# Mutating a helical minibinder against a DUF3888 protein

An isoleucine stood out on a β-sheet of the target, a DUF3888 domain-containing protein from Bacteroidota, as a hydrophobic spot among tyrosines and charged side chains. A 70-residue minibinder met this sheet with its second helix, its third helix and the loop between them. All structures and outcomes here came from computer prediction of the interface, not from measurement.

Target sequence: MNLKKLIPLITSLLILNLSFIAKNKDEKDPLHKRDFNLGLTEVKDGQPQKKRLTDLMSFKNGQLYSDFLKDKFGYKWVKYRIDKDSIYNDVETDSEIRYIQIEAISTDESNTTLTVNLIIEDWDIEGTIKITKNDKPKRYYDVVGREKGGKPKKLKKKDKEAEAGKMKEPPKED

Starting binder: DAEEMYRKASSTYQEVQRKASGANPSIARRAERLLHRMNLLAKNPDNPEYLYMKLKEIRNEFKALLAELQ

Each mutant was made from, and compared with, the parent sequence, meaning the best binder up to that point.

## 1. R29E and R33Y

In binder helix 2, Arg29 and Arg33 both lay against target Tyr88, and Arg33 also hydrogen-bonded to it and paired with target Glu121. The double mutant scored far below the parent sequence. It could not be placed reliably on the target. Losing positive charge near an acidic patch may have been responsible, though the two mutations were not separated.

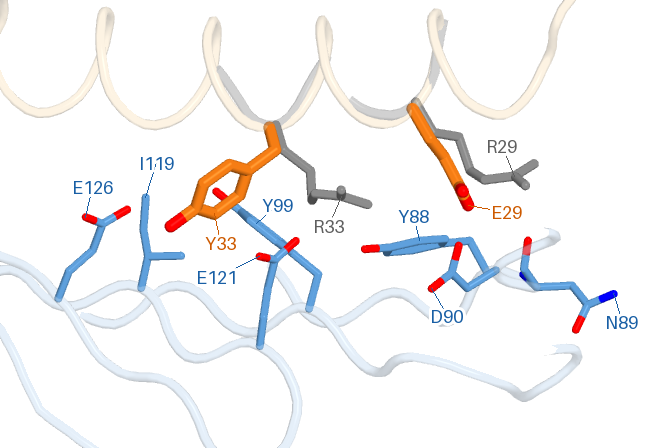
R29E and R33Y overlaid on the earlier pose near target Tyr88 and Glu121, with old side chains gray, new ones orange and target residues blue. Dashes in these pictures mark polar contacts in a single prediction; the discussion ignores those that don't recur across predictions.

## 2. K43L

Leucine replaced binder Lys43, which formed salt bridges from helix 2 to target Asp83 and Glu103 while sitting near target Arg81. Computed binding went down sharply. No convincing binding mode remained, suggesting that a hydrophobic side chain suited these charged surroundings poorly.

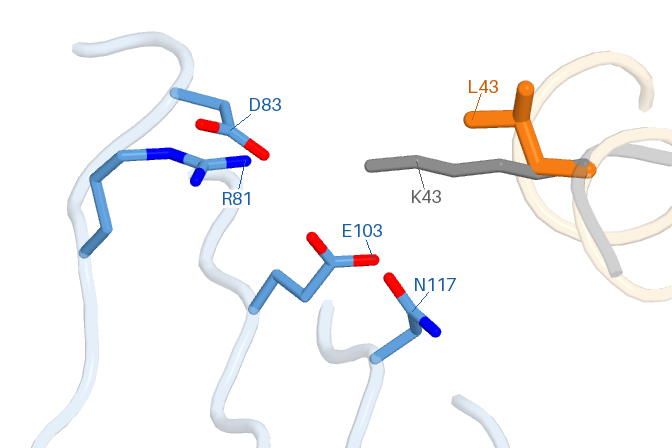
K43L overlaid on the earlier pose beside target Arg81, Asp83 and Glu103.

## 3. H36D

Binder His36, in helix 2, touched target Tyr99 and hydrogen-bonded to it. The aspartate mutant ranked higher and became the parent sequence. Asp36 kept both interactions and added a salt bridge to target Lys84, the likely source of the gain. Binder Leu40 also reached target Thr128, and the backbone of binder Pro45 hydrogen-bonded to target Lys130.

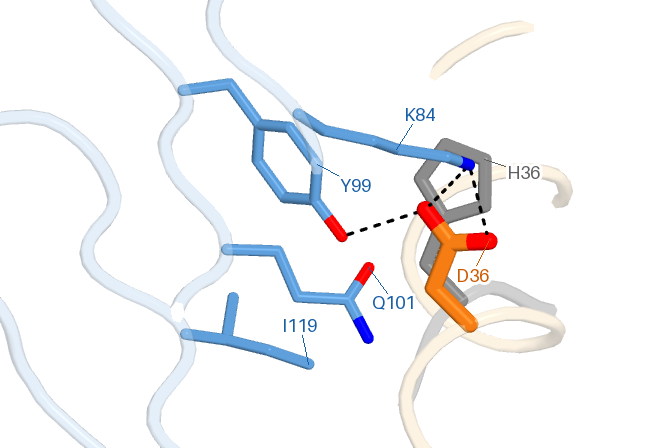
H36D with target Lys84 and Tyr99.

## 4. R37M

Next along the helix, binder Arg37 paired with target Glu126. Methionine was predicted to stabilize the complex greatly, and was kept. Met37 rested on target Ile119 and Glu126, while binder Arg33 took over the Glu126 salt bridge and binder Glu32 gained one with target Lys84. The flexible, nonpolar chain probably helped by covering the isoleucine without leaving the glutamate unpaired.

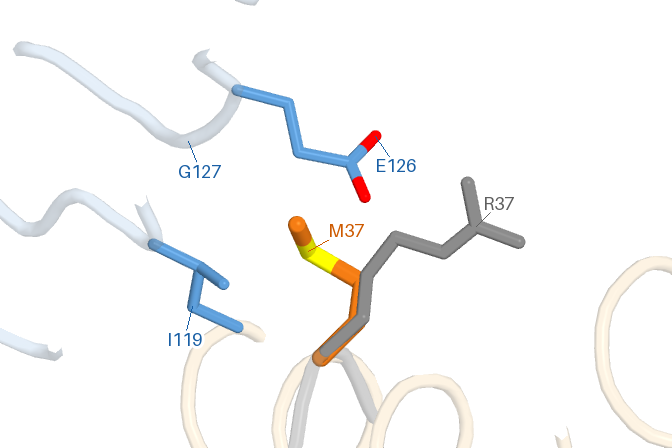
R37M near target Ile119, Glu126 and Gly127, with the old binder overlaid on the new pose.

## 5. R33Q

Binder Arg33 now leaned on target Tyr99 and bridged the target's Glu121 and Glu126. With glutamine there, the design was expected to be a much weaker binder. Its placement became uncertain, plausibly because a shorter, neutral side chain could not balance two carboxylates.

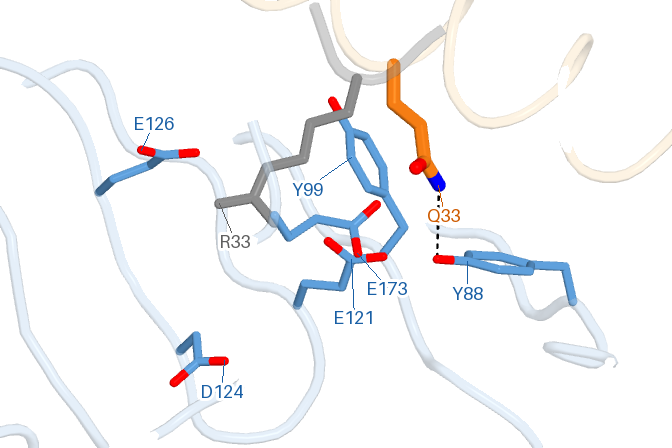
R33Q with target Tyr99, Glu121 and Glu126.

## 6. R33F

The same arginine, with its two salt bridges, was exchanged for phenylalanine. This mutant ranked far lower. The ring contacted target Tyr99, Ile119 and Glu121, but the binder shifted and its Glu32 lost target Lys84. Aromatic packing apparently could not replace the charge pairing.

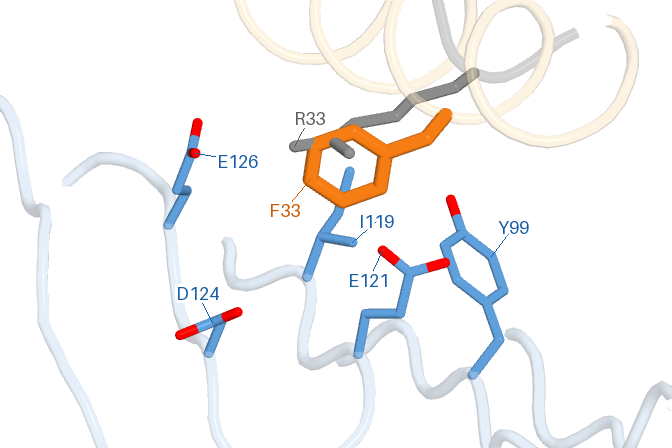
R33F with target Tyr99, Ile119 and Glu121.

## 7. L40Q

Binder Leu40 extended from helix 2 onto target Asn117, Leu118, Ile119 and Thr128. Glutamine sent computed binding steeply down. No dependable pose emerged, and a likely reason was the cost of burying a polar amide against the hydrophobic part of the sheet.

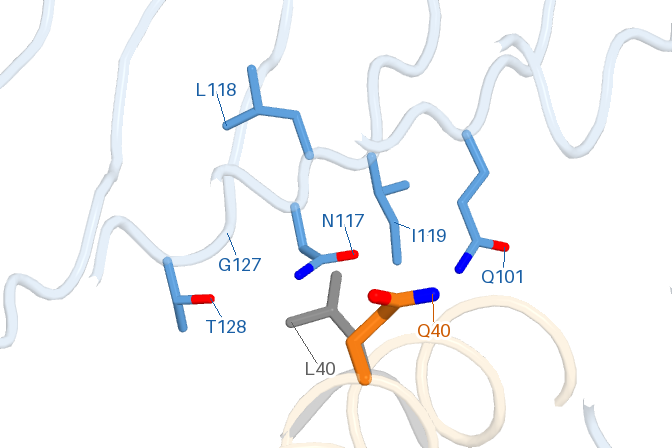
L40Q overlaid on the earlier pose by target Asn117, Leu118, Ile119 and Thr128.

## 8. L41I and D46K

Binder Leu41 only grazed target Thr128 and Tyr140, while Asp46, in the binder's loop, paired with target Lys130 and touched Pro137 and Tyr140. Together the mutations were predicted to destabilize the complex severely. Ile41 made no consistent contact, and Lys46 retained only Pro137. Replacing a salt bridge with like charges seemed the likelier cause, although neither mutation was tested alone.

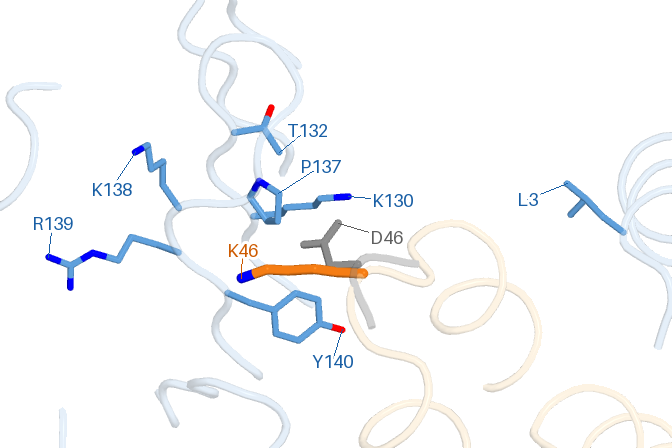
D46K with target Lys130, Pro137 and Tyr140.

## 9. R29V

Valine replaced binder Arg29, which lay against target Tyr88. The mutant scored far below the parent sequence. Val29 still touched the tyrosine, but the binder moved, breaking the salt bridges from its Glu32 to target Lys84 and its Arg33 to target Glu126. A short, branched side chain may have been unable to hold the helix in its former position.

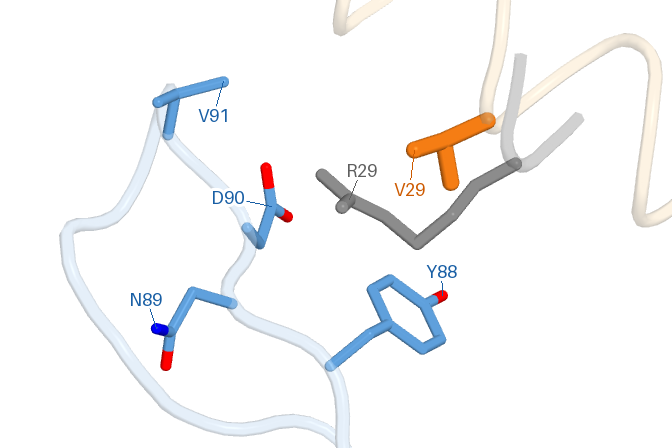
R29V with target Tyr88, Asn89 and Asp90.

## 10. R33K and L40F

These mutations changed binder Arg33, the partner of target Glu121 and Glu126, and binder Leu40, seated on the target's Asn117 to Ile119 strand. Computed binding went down by a wide margin. Yet Lys33 kept both salt bridges, and Phe40 still met that strand and reached target Gln101 and Gly127. The contacts did not explain the loss.

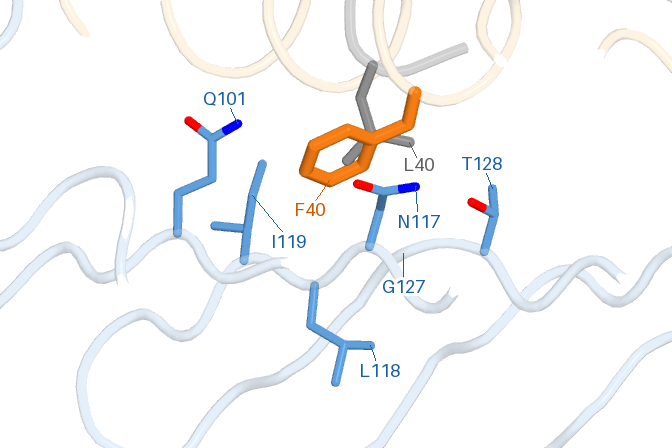
L40F in the double mutant, with target Gln101, Asn117, Ile119 and Gly127.

## 11. L40F

Here phenylalanine alone replaced binder Leu40 over target Asn117, Leu118, Ile119 and Thr128. The single mutant ranked far lower than the parent sequence. It had no well-defined pose, perhaps because the ring was too bulky. L40F could therefore have accounted for the preceding result, leaving the effect of R33K unknown.

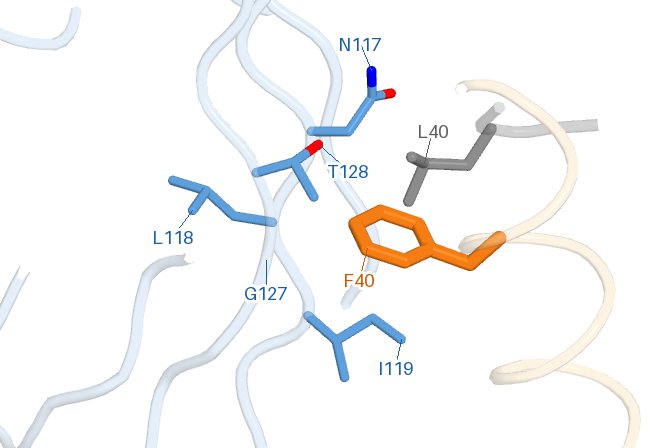
L40F alone, with target Asn117, Ile119 and Thr128.

## 12. S26K and P45V

Binder Ser26, in helix 2, had no lasting target contact, and Pro45 in the loop just brushed target Lys130. The mutant was expected to be a stronger binder, and both mutations were carried forward. Lys26 formed a salt bridge with target Glu92, and Val45 settled against target Tyr140, which binder Asp46 and Tyr50 no longer touched. Binder Asn44 also gained a hydrogen bond to target Asn117. The new charge pair, the loop packing or both could have helped.

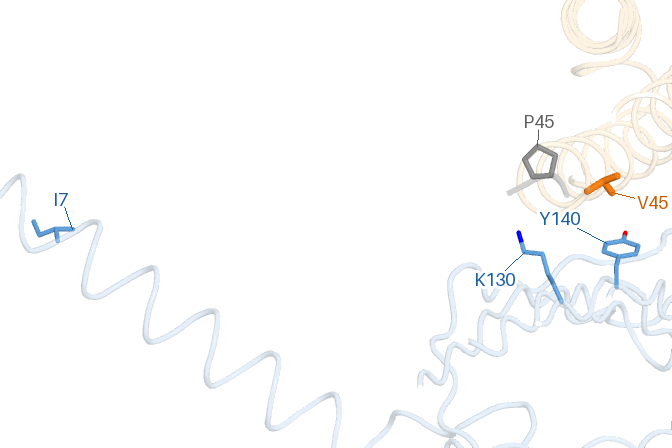
P45V with target Lys130 and Tyr140.

## 13. Y50K

From helix 3, binder Tyr50 covered target Val43, Gly46 and Pro48 and hydrogen-bonded to target Asp142. Lysine was predicted to destabilize the complex greatly. The binder's position became unreliable. Although lysine could in principle pair with the aspartate, it presumably lacked the broad surface needed against the other residues.

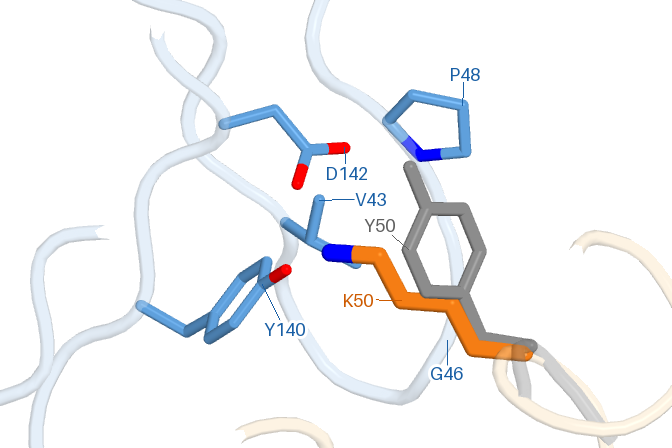
Y50K overlaid on the earlier pose near target Val43, Gly46, Pro48 and Asp142.

## 14. L40D and K43D

Binder Leu40 now contacted target Asn117 and Ile119, and binder Lys43 paired with target Glu103. With aspartate at both positions, the design scored far below the parent sequence. No trustworthy pose was found. One carboxylate would have faced a hydrophobic surface and the other a like charge, so either may have hurt.

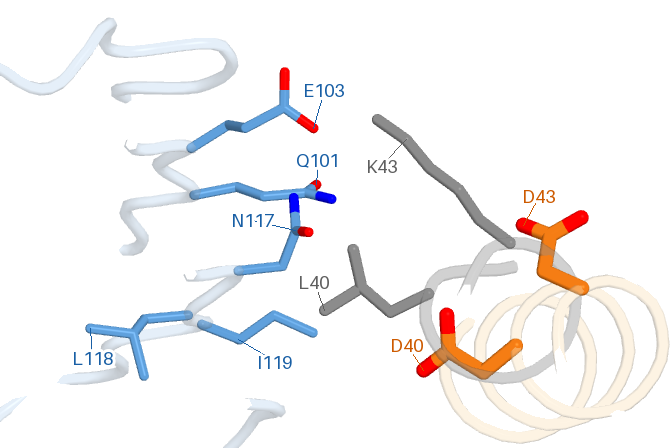
L40D and K43D overlaid on the earlier pose by target Glu103, Asn117 and Ile119.

## 15. K43N and N47Y

Binder Lys43, paired with target Glu103, was changed along with loop residue Asn47, which touched target Gly46. Computed binding stayed about level, and neither mutation was kept. Asn43 lost the salt bridge, while Tyr47 spread across target Val43, Asp45 and Gly46. A loss and a gain may have cancelled, or both mutations may have mattered little.

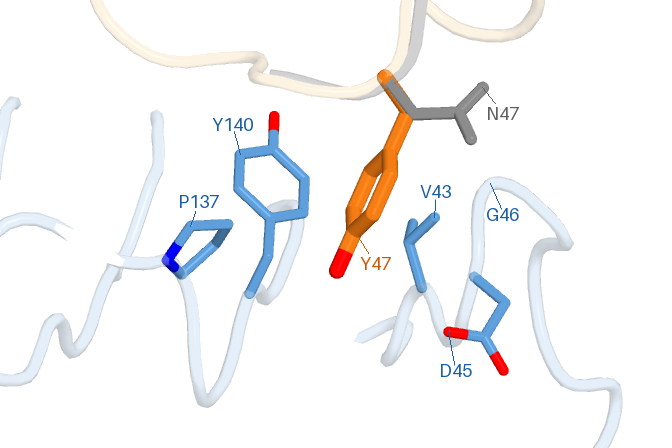
N47Y near target Val43, Asp45 and Gly46, with the old binder overlaid on the new pose.

## 16. R29K

Lysine took the place of binder Arg29 against target Tyr88. The mutant ranked about even with the parent sequence, which was retained. Lys29 preserved the tyrosine contact. Set beside the valine result, this suggested that length, positive charge or both mattered more than arginine itself.

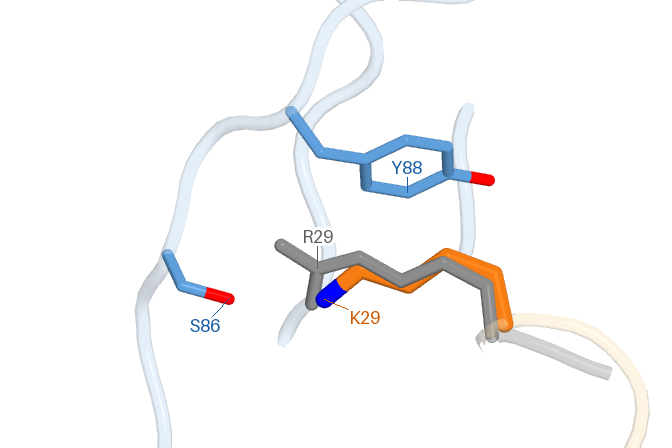
R29K with target Ser86 and Tyr88.

## 17. K43R

Binder Lys43, still paired with target Glu103, became arginine. The two sequences scored about the same, so lysine stayed. Arg43 hydrogen-bonded to target Asn117 instead of forming the salt bridge. Taken together, the mutants at this position pointed to a need for polarity rather than for that particular pair.

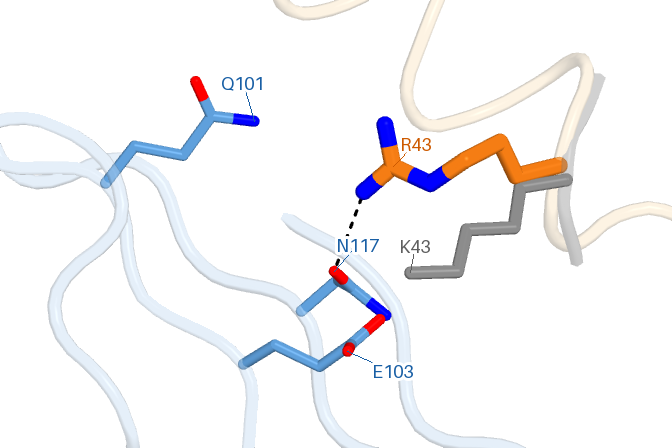
K43R with target Gln101, Glu103 and Asn117.

## What the predictions favored

The best design carried S26K, H36D, R37M and P45V. It ranked far higher than the start, and its interface was predicted with confidence.

Final binder: DAEEMYRKASSTYQEVQRKASGANPKIARRAERLLDMMNLLAKNVDNPEYLYMKLKEIRNEFKALLAELQ

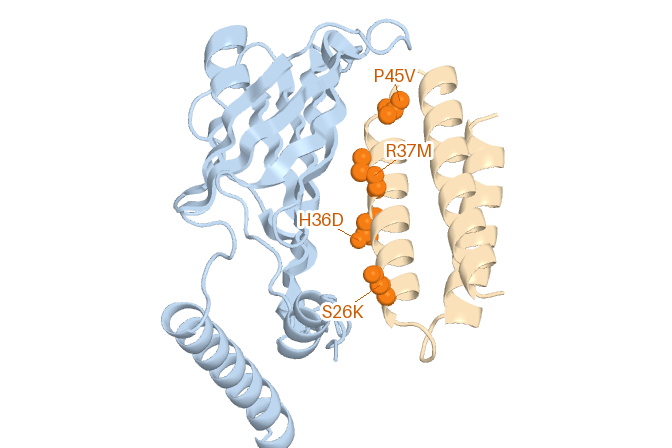
The final complex, with the target pale blue, the binder pale orange and the side chains changed by S26K, H36D, R37M and P45V as orange spheres.

The predictions favored a hydrophobic center of moderate bulk, with binder Met37 and Leu40 over target Ile119. Around it they favored complementary charges on helix 2: Arg33 between target Glu121 and Glu126, and Glu32 and Asp36 beside target Lys84. Binder position 29 suited a long, basic side chain against target Tyr88, and position 43 a polar one such as lysine or arginine.

Beyond that helix, they favored binder Tyr50 against target Val43, Gly46 and Pro48, and probably an acidic residue at binder position 46 for target Lys130. Binder Lys26 and Val45 were supported only as a pair.

The binder changes to avoid, on this computed evidence, were polar or bulky aromatic residues at 40, neutral ones at 33, a short branched one at 29, a hydrophobic one at 43, and lysine in place of the ring at 50.